# Changing an antibody against a Halomonas DUF2835 protein

The target, a DUF2835 domain-containing protein from Halomonas: MPTIDVVINLHYDECLAYYEGRIANVRTRSVDGRWVIFPAEAIRKVINRDGVRGIYRLRFSEQGRFISIAPLNTR

The starting antibody Fv: VH: QVQLQQSGAEVMKPGASVKISCKGTGYTFSYYTIEWVKQRPGHGLERIGEIFPYSGSTNYNEKFRGKATFTADKSSKTAYMQLSSLTSEDSAVYYCARPLSSILFSLYWGQGTSVTVSS VL: DVLMTQTPLSLPVSLGDQASISCRSSQSLVDSNGDTYFEWYLQKPGQSPKLLIYKASNRYSGVPDRFSGSGSGTDFTLKISRVEAEDLGVYYCFQFFSPSPTFGGGTKLEIK

Predicted structure:
């Protein structure tokens, strides 16, 4: 199962724009500095009162479809 | 409260090396890239490259490959840029900067470090 | 690399004038979501650059409403409706759509 570890730093109001459907995908950096794109709906699964901030693991199918997001280090 | 504090001005001789520091406070240092930018008098802004302190990953503008070397120390929350084999072309103000968020590239700039290379 | 071409290089004005600065990119800066990876900065004499406009048209916090950004794709414009003394300095456009972000060459706004 392919995984990519990314950094996400979004303030809560930036998250609301993604959550409200005005933006379909998030473009962020992997921990090795590459650009990575995933569905903005995933933000809903990891958002808290301070937004989305920290290191997250994205999982993709072998065909490259986004499967899931989980926090690794948010402190 | 985010702050990038750079080291002081340097006067250097040709052929020497210099190391500029950039300390980031008020945020989780390892979670943001640090960008380095050069500005010569009468010239515009020229991006040198970046380091991601979490992994130590670096990316350089090809023009600066072999000239600039980035490192970072997560425990001291400090990024470094070393410039080697200095010439008069390296006389400039050098800035570090940090992105605001994942969707804004750079908002918080350090105060700049002047490097003067003179014979 | 994405080439960013600013015009004019120097823009002499009188206080109270309207000013207009252009920036053209060598490729589109808009992604499939419609997000524009384009910013305007002002560098006042002796200071570091400061963000003015993000996503081509949004004023950053604390930026006066006399500044407006417009454009999409490859052609971008910054307008100042009534120039004040604190607006003098060098304006830079900036793209970060590509993996190698680049600045424009700068436009110096100065008194006639």
């Amino acid at each position: 199962m392919p995984t990519i570890d990314v950094v996400i730093n979004l303030h809560y109001d930036e998250c609301l724009a993604y959550y409200e459907g005005r933006i379909a995908n998030v473009r962020t950096r992997s921990v090795d500095g590459r650009w990575v794109i995933f569905p903005a709906e995933a933000i809903r699964k990891v958002i808290n009162r301070d937004g989305v901030r920290g290191i997250y693991r994205l999982r993709f199918s072998e065909q490259g479809r986004f499967i899931s997001i989980a926090p690794l280090n948010t402190r | 409260q985010v702050q990038l504090q750079q080291s002081g001005a340097e006067v250097m001789k040709p052929g020497a090396s210099v190391k500029i520091s950039c300390k980031g406070t008020g945020y989780t240092f390892s979670y943001y890239t640090i960008e380095w930018v050069k500005q010569r008098p009468g010239h515009g802004l020229e991006r040198i490259g970046e380091i991601f302190p979490y992994s130590g990953s670096t990316n350089y503008n090809e023009k600066f490959r072999g000239k600039a070397t980035f490192t970072a120390d997560k425990s001291s929350k400090t990024a470094y840029m070393q410039l080697s084999s200095l010439t008069s072309e390296d006389s400039a103000v050098y800035y570090c900067a940090r992105p605001l968020s994942s969707i804004l590239f750079s908002l918080y700039w350090g105060q700049g470090t002047s490097v003067t290379v003179s014979s | 690399d994405v080439l960013m071409t600013q015009t004019p290089l120097s823009l002499p004005v009188s206080l109270g004038d309207q000013a207009s600065i252009s920036c053209r990119s060598s490729q589109s800066l808009v992604d499939s979501n419609g997000d524009t990876y384009f910013e305007w900065y002002l560098q006042k004499p002796g200071q570091s650059p400061k963000l003015l406009i993000y996503k081509a048209s949004n004023r950053y916090s604390g930026v006066p409403d006399r500044f407006s950004g417009s454009g999409s794709g490859t052609d971008f414009t910054l307008k100042i409706s009534r120039v004040e003394a604190e607006d003098l300095g060098v304006y830079y456009c900036f793209q970060f759509f590509s993996p190698s972000p680049t600045f424009g060459g700068g436009t110096k706004l100065e008194i006639k």

Numbering is sequential along each chain. Antibody residues are marked heavy or light, and unmarked residues are the target's.

The site is mostly strand, including V7 to L10 and N25 to S30, with a loop at V31 and D32 and a helix presenting E14. All structures and binding effects here are predicted, not measured. Each trial modifies the incumbent, the best design so far.

## Trial 1: heavy Y31F + heavy L100R

Heavy Y31 lies against V7, G54 and I55, its backbone hydrogen-bonded to N9. Heavy L100 has no stable contact.

The pair outperforms the start in silico and becomes the incumbent. The phenylalanine trades V7 for N73 and T74, while the arginine grazes H11. Better ring packing is plausible, but either change could be responsible.

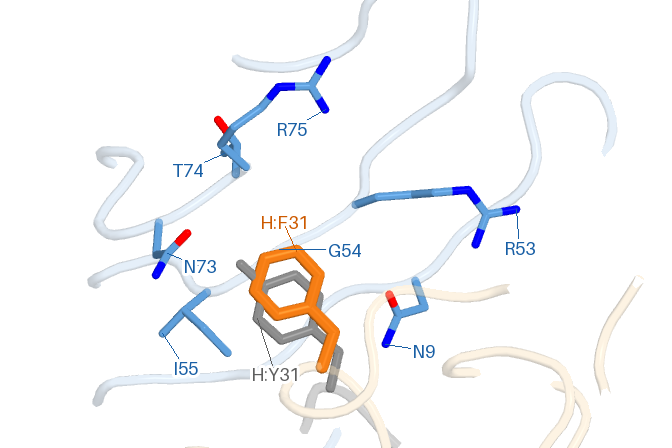
Heavy Y31F near N9, G54, I55 and N73, with the old side chain gray, the new one orange and target residues blue. Only one of the repeated predictions is pictured each time, with dashes for its possible hydrogen bonds; the description keeps to bonds found in a majority of the models.

## Trial 2: heavy Y32N + heavy E50Y

Heavy Y32 rests against N9, and heavy E50 forms a salt bridge with R29.

The predicted effect is negative. The asparagine hardly reaches N9, while the tyrosine hydrogen-bonds to R29 and touches G33. A neutral partner may not compensate for the lost charge pair.

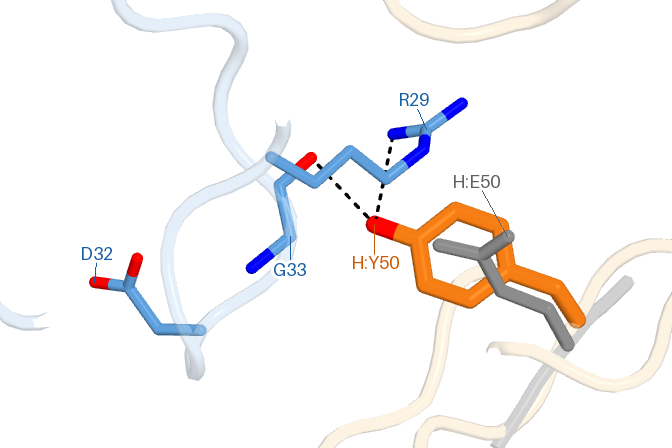
Heavy E50Y with R29, D32 and G33.

## Trial 3: heavy S57P + light N33Y

Heavy S57 hydrogen-bonds to the D32 backbone. Light N33 does likewise with N25 and touches I23.

The modelled interface deteriorates. The antibody repositions, with the proline skimming D32 and the tyrosine against N25 and I37. Losing both hydrogen bonds is a likely cost.

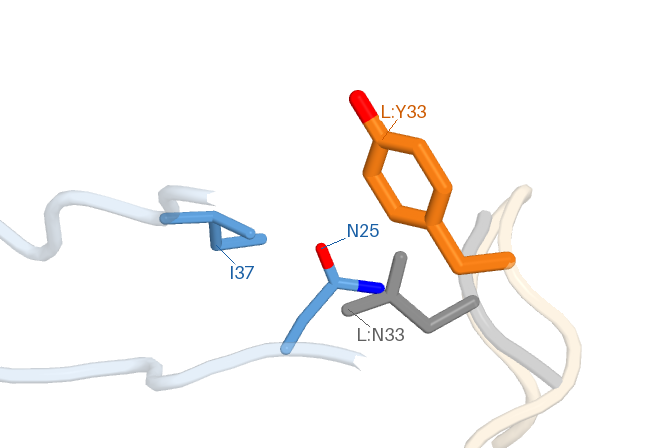
Light N33Y with N25 and I37, the old binder overlaid on the new pose.

## Trial 4: heavy Y32Q + heavy S102T

Heavy Y32 touches N9. Heavy S102, in CDR-H3, pairs backbone to backbone with N9, contacts L10 and hydrogen-bonds to T28 and the N9 backbone.

The predicted effect is neutral, so the incumbent stays. Glutamine still reaches N9, and threonine preserves the serine's bonds to N9, probably because it keeps a hydroxyl.

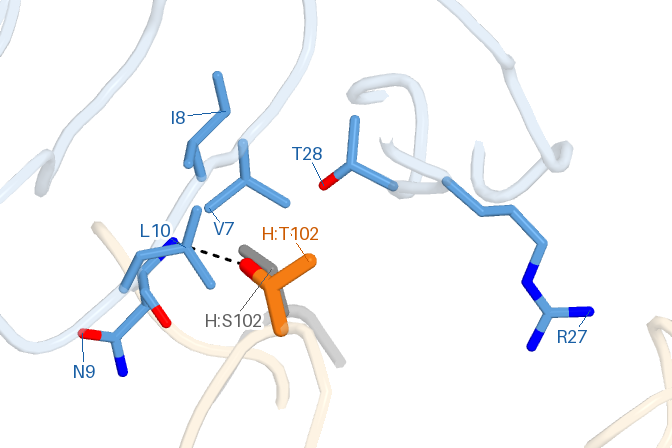
Heavy S102T with N9, L10 and T28.

## Trial 5: heavy Y54L + heavy S102G

Heavy Y54 covers V31, I55 and N73, while heavy S102 links N9 and T28.

This variant underperforms badly in silico. In an altered pose, leucine retains only V31 and glycine loses the serine's hydrogen bonds. Both losses may contribute.

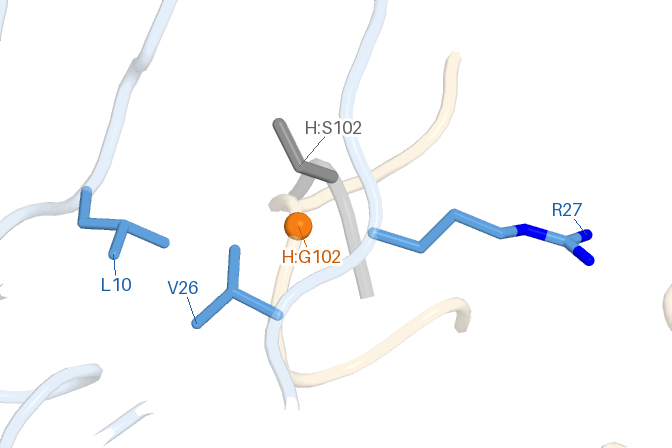
Heavy S102G with L10, V26 and R27, the old binder overlaid on the new pose.

## Trial 6: heavy S57G + heavy S102N + light P99V

Heavy S57 bonds to D32, heavy S102 bonds to N9 and T28, and light P99 meets W35.

Together, their replacements have a negative predicted effect. Valine keeps W35, but glycine releases D32 and asparagine merely rests against T28. The missing hydrogen bonds probably matter.

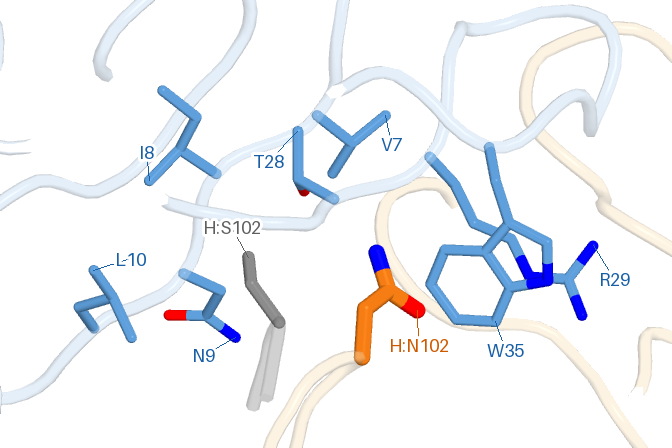
Heavy S102N with N9, L10 and T28.

## Trial 7: heavy E50D + heavy S102V

Heavy E50 pairs with R29, and heavy S102 holds the N9 backbone.

The modelled interface deteriorates sharply. Aspartate keeps the salt bridge, but the antibody moves and valine settles against V26, R27 and T28. Valine resembles threonine without the hydroxyl, which suggests that polarity matters here.

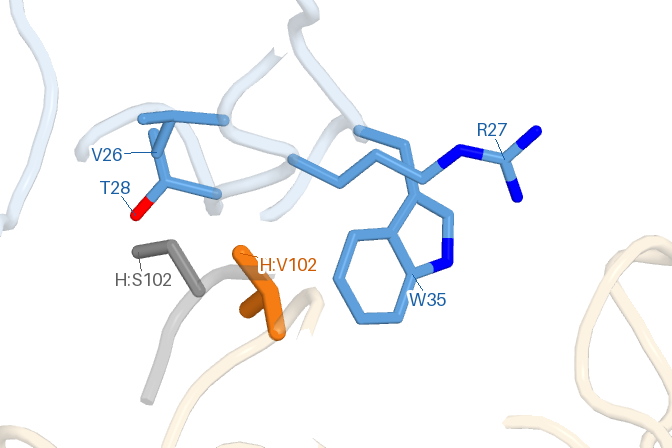
Heavy S102V with V26, R27 and T28, the old binder overlaid on the new pose.

## Trial 8: heavy Y32E + heavy S102T

Heavy Y32 and heavy S102 both contact N9.

In silico, the pair underperforms. Glutamate hydrogen-bonds to N9, but the threonine and heavy F31 lose their bonds to it. Only glutamate in place of glutamine separates this from trial 4, so a negative charge at heavy 32 seems disruptive.

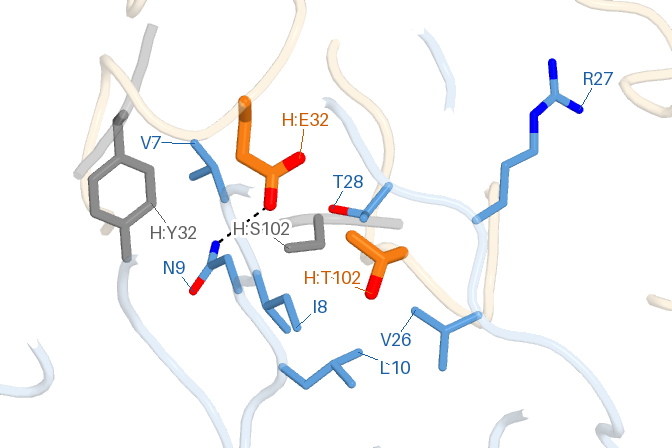
Heavy S102T + heavy Y32E with N9, R27 and T28.

## Trial 9: heavy S55N + light S98N

Heavy S55 hydrogen-bonds to the V31 backbone, and the light S98 backbone bonds to W35.

The modelled interface holds level, and neither change is kept. Heavy N55 preserves the V31 bond, which may be enough, although light N98 only brushes W35.

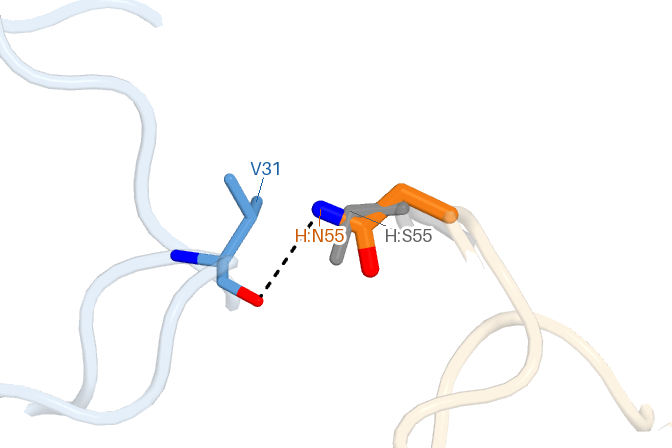
Heavy S55N with V31.

## Trial 10: heavy S102I + light N33K

Heavy S102 bonds to N9 and T28, while light N33 contacts I23 and N25.

The predicted effect is strongly negative. Isoleucine pairs its backbone with R27 instead of N9 in a displaced pose, and lysine scarcely meets N25. New hydrophobic contacts with I8 and V26 apparently cannot replace the polar ones lost.

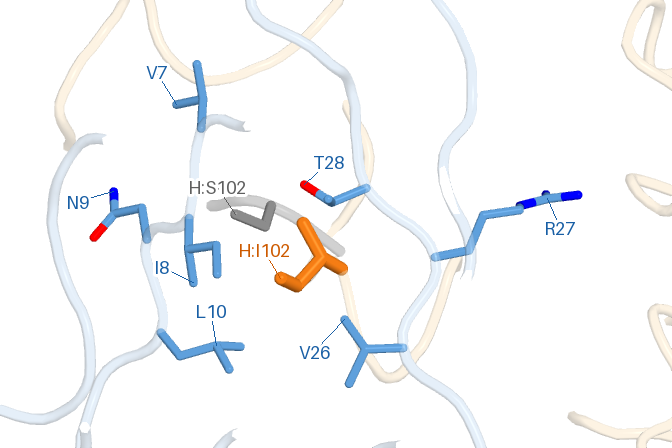
Heavy S102I with I8, N9, V26 and R27.

## Trial 11: heavy F31Y + heavy F52N

Heavy F31 touches G54, I55, N73 and T74. Heavy F52 covers V7, V31 and I55.

The variant underperforms the incumbent in silico. The restored tyrosine lies against R53 and G54, and asparagine keeps only V31. A small polar residue probably suits this hydrophobic patch poorly, though the reversion may also count.

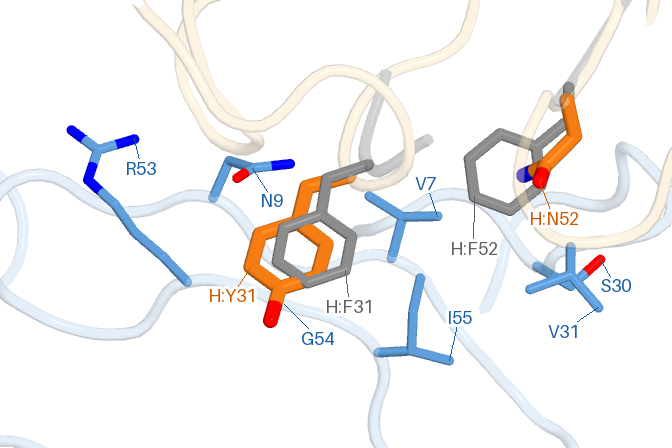
Heavy F31Y + heavy F52N with V7, V31, G54 and I55.

## Trial 12: heavy F31I + light F97L

Heavy F31 spans G54, I55, N73 and T74, and the light F97 backbone bonds to R27.

Here the modelled interface deteriorates. Isoleucine keeps the N9 bond, but its packing shrinks to I55. Leucine grazes R27 and W35, while light Y37 and light F96 lose their R27 interactions. Either thinned patch could explain the result.

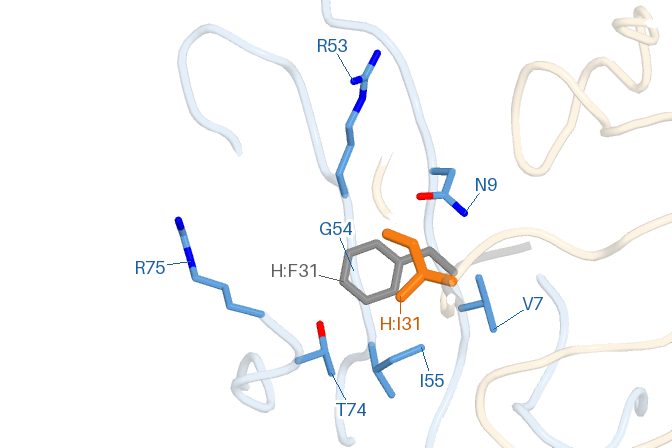
Heavy F31I with N9, G54 and I55.

## Trial 13: heavy S57V + light P99Y

Heavy S57 touches and hydrogen-bonds to D32, and light P99 sits against W35.

With a roughly neutral predicted effect, the incumbent stands. Both replacements stay against the same partners, suggesting that the hydrogen bond is dispensable if contact remains.

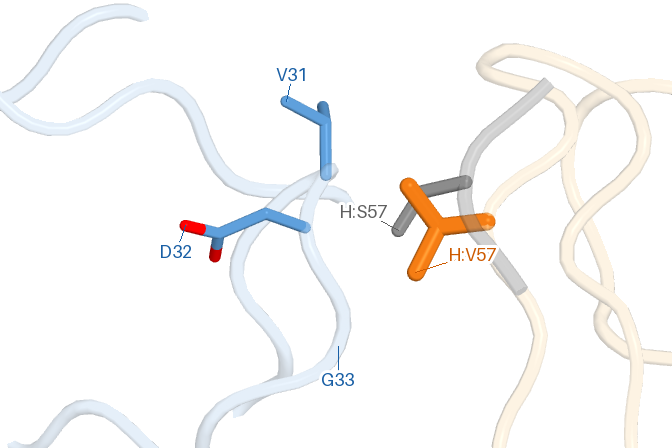
Heavy S57V with V31, D32 and G33.

## Trial 14: heavy F31R + light F97Y + light P99F

Heavy F31 engages N9 and the surface around I55, light F97 bonds to R27, and light P99 touches W35.

The trio underperforms severely in silico. No reliable binding arrangement emerges, so contacts cannot explain why.

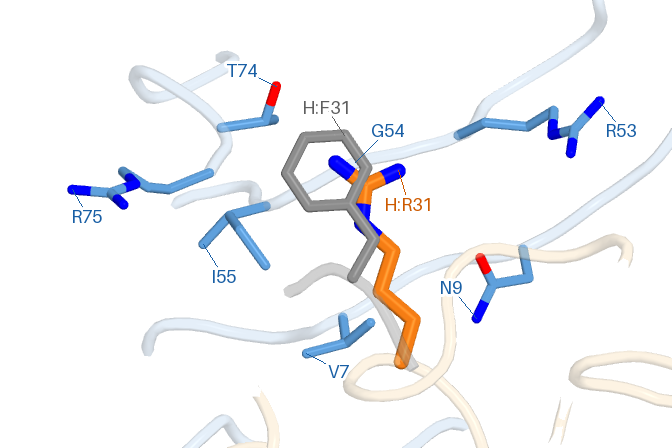
Heavy F31R with N9, R53, I55 and R75.

## Trial 15: heavy T28I + heavy T33F + heavy S102T

Heavy T28 and heavy T33 make no lasting contact, while heavy S102 bonds to N9 and the target's T28.

The modelled interface improves greatly, and this becomes the incumbent. Isoleucine reaches R75, phenylalanine covers R29 and G33, and threonine keeps the N9 bonds. Heavy N59 also gains a bond to the D32 backbone. Since the threonine accompanies no gain in trials 4 and 8, the added CDR-H1 packing is the likelier cause.

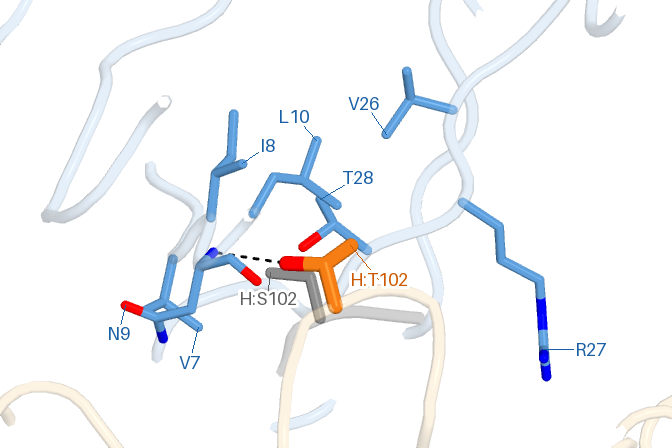
Heavy S102T with N9, L10 and T28.

## Trial 16: heavy I103G + light P99S

Heavy I103 contacts L10 and E14, while light P99 now only skims W35.

The predicted effect is positive, and both changes carry forward. Glycine just grazes R27, as serine does W35, but heavy S101 gains a bond to the N9 backbone and light F96 meets W35. Removing bulk or rigidity may let these neighbours settle closer.

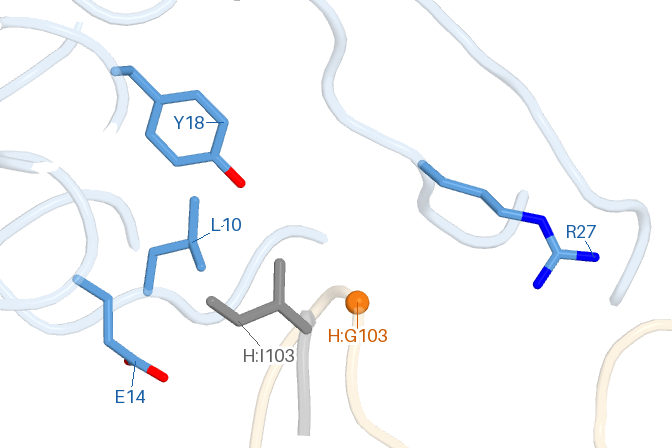
Heavy I103G with L10, E14 and R27.

## Trial 17: heavy F31E + heavy S101N

Heavy F31 bonds to N9 and now covers R53 to I55 and N73 to R75. Heavy S101 bonds to N9 and E14.

The variant roughly matches the incumbent in silico and is not kept. Glutamate bonds to N73 and forms a salt bridge with R75, asparagine contacts V7 and T28, and heavy R100 pairs with E14. These gains may offset the lost ring packing and N9 bonds.

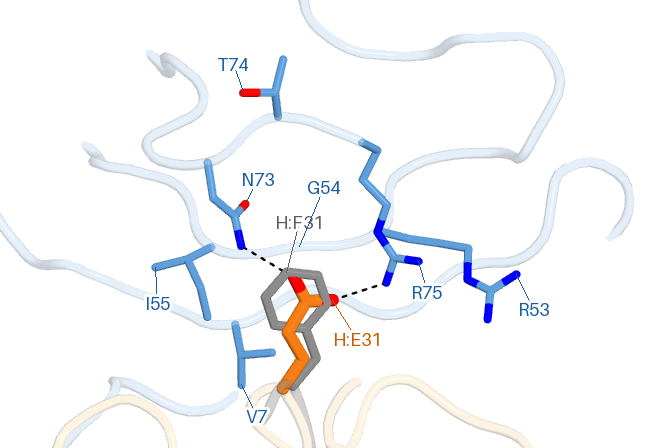
Heavy F31E with I55, N73 and R75.

## The final design

The best design comes from trial 16 and far outperforms the start in silico. It carries heavy T28I + Y31F + T33F + L100R + S102T + I103G and light P99S.

Its sequence: VH: QVQLQQSGAEVMKPGASVKISCKGTGYIFSFYFIEWVKQRPGHGLERIGEIFPYSGSTNYNEKFRGKATFTADKSSKTAYMQLSSLTSEDSAVYYCARPRSTGLFSLYWGQGTSVTVSS VL: DVLMTQTPLSLPVSLGDQASISCRSSQSLVDSNGDTYFEWYLQKPGQSPKLLIYKASNRYSGVPDRFSGSGSGTDFTLKISRVEAEDLGVYYCFQFFSSSPTFGGGTKLEIK

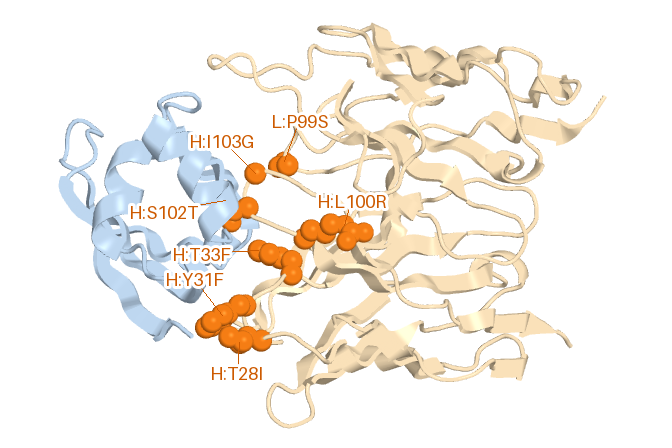
The final complex, with the target pale blue, the binder pale orange and side chains that differ from the start as orange spheres.

## What this target wants

The predictions favor hydrogen bonds to the N9 backbone, supplied by serine at heavy 101 and serine or threonine at heavy 102. Every variant lacking a hydroxyl at heavy 102 fares worse, though each carries other changes too.

Around that centre, they favor aromatic rings at heavy 52 and 54 over V31 and I55, phenylalanine at heavy 33, and an acid at heavy 50 facing R29. Heavy 31 suits phenylalanine, although glutamate holds level in one pairing. Isoleucine at heavy 28 and glycine at heavy 103 both belong to favored combinations. The light chain contributes asparagine at 33 beside N25, and backbone bonds from 96 and 97 to R27.

The same predictions argue against glutamate at heavy 32, purely hydrophobic side chains at heavy 102, and combinations that shrink the CDR-H2 rings or give up contact with D32 or R27.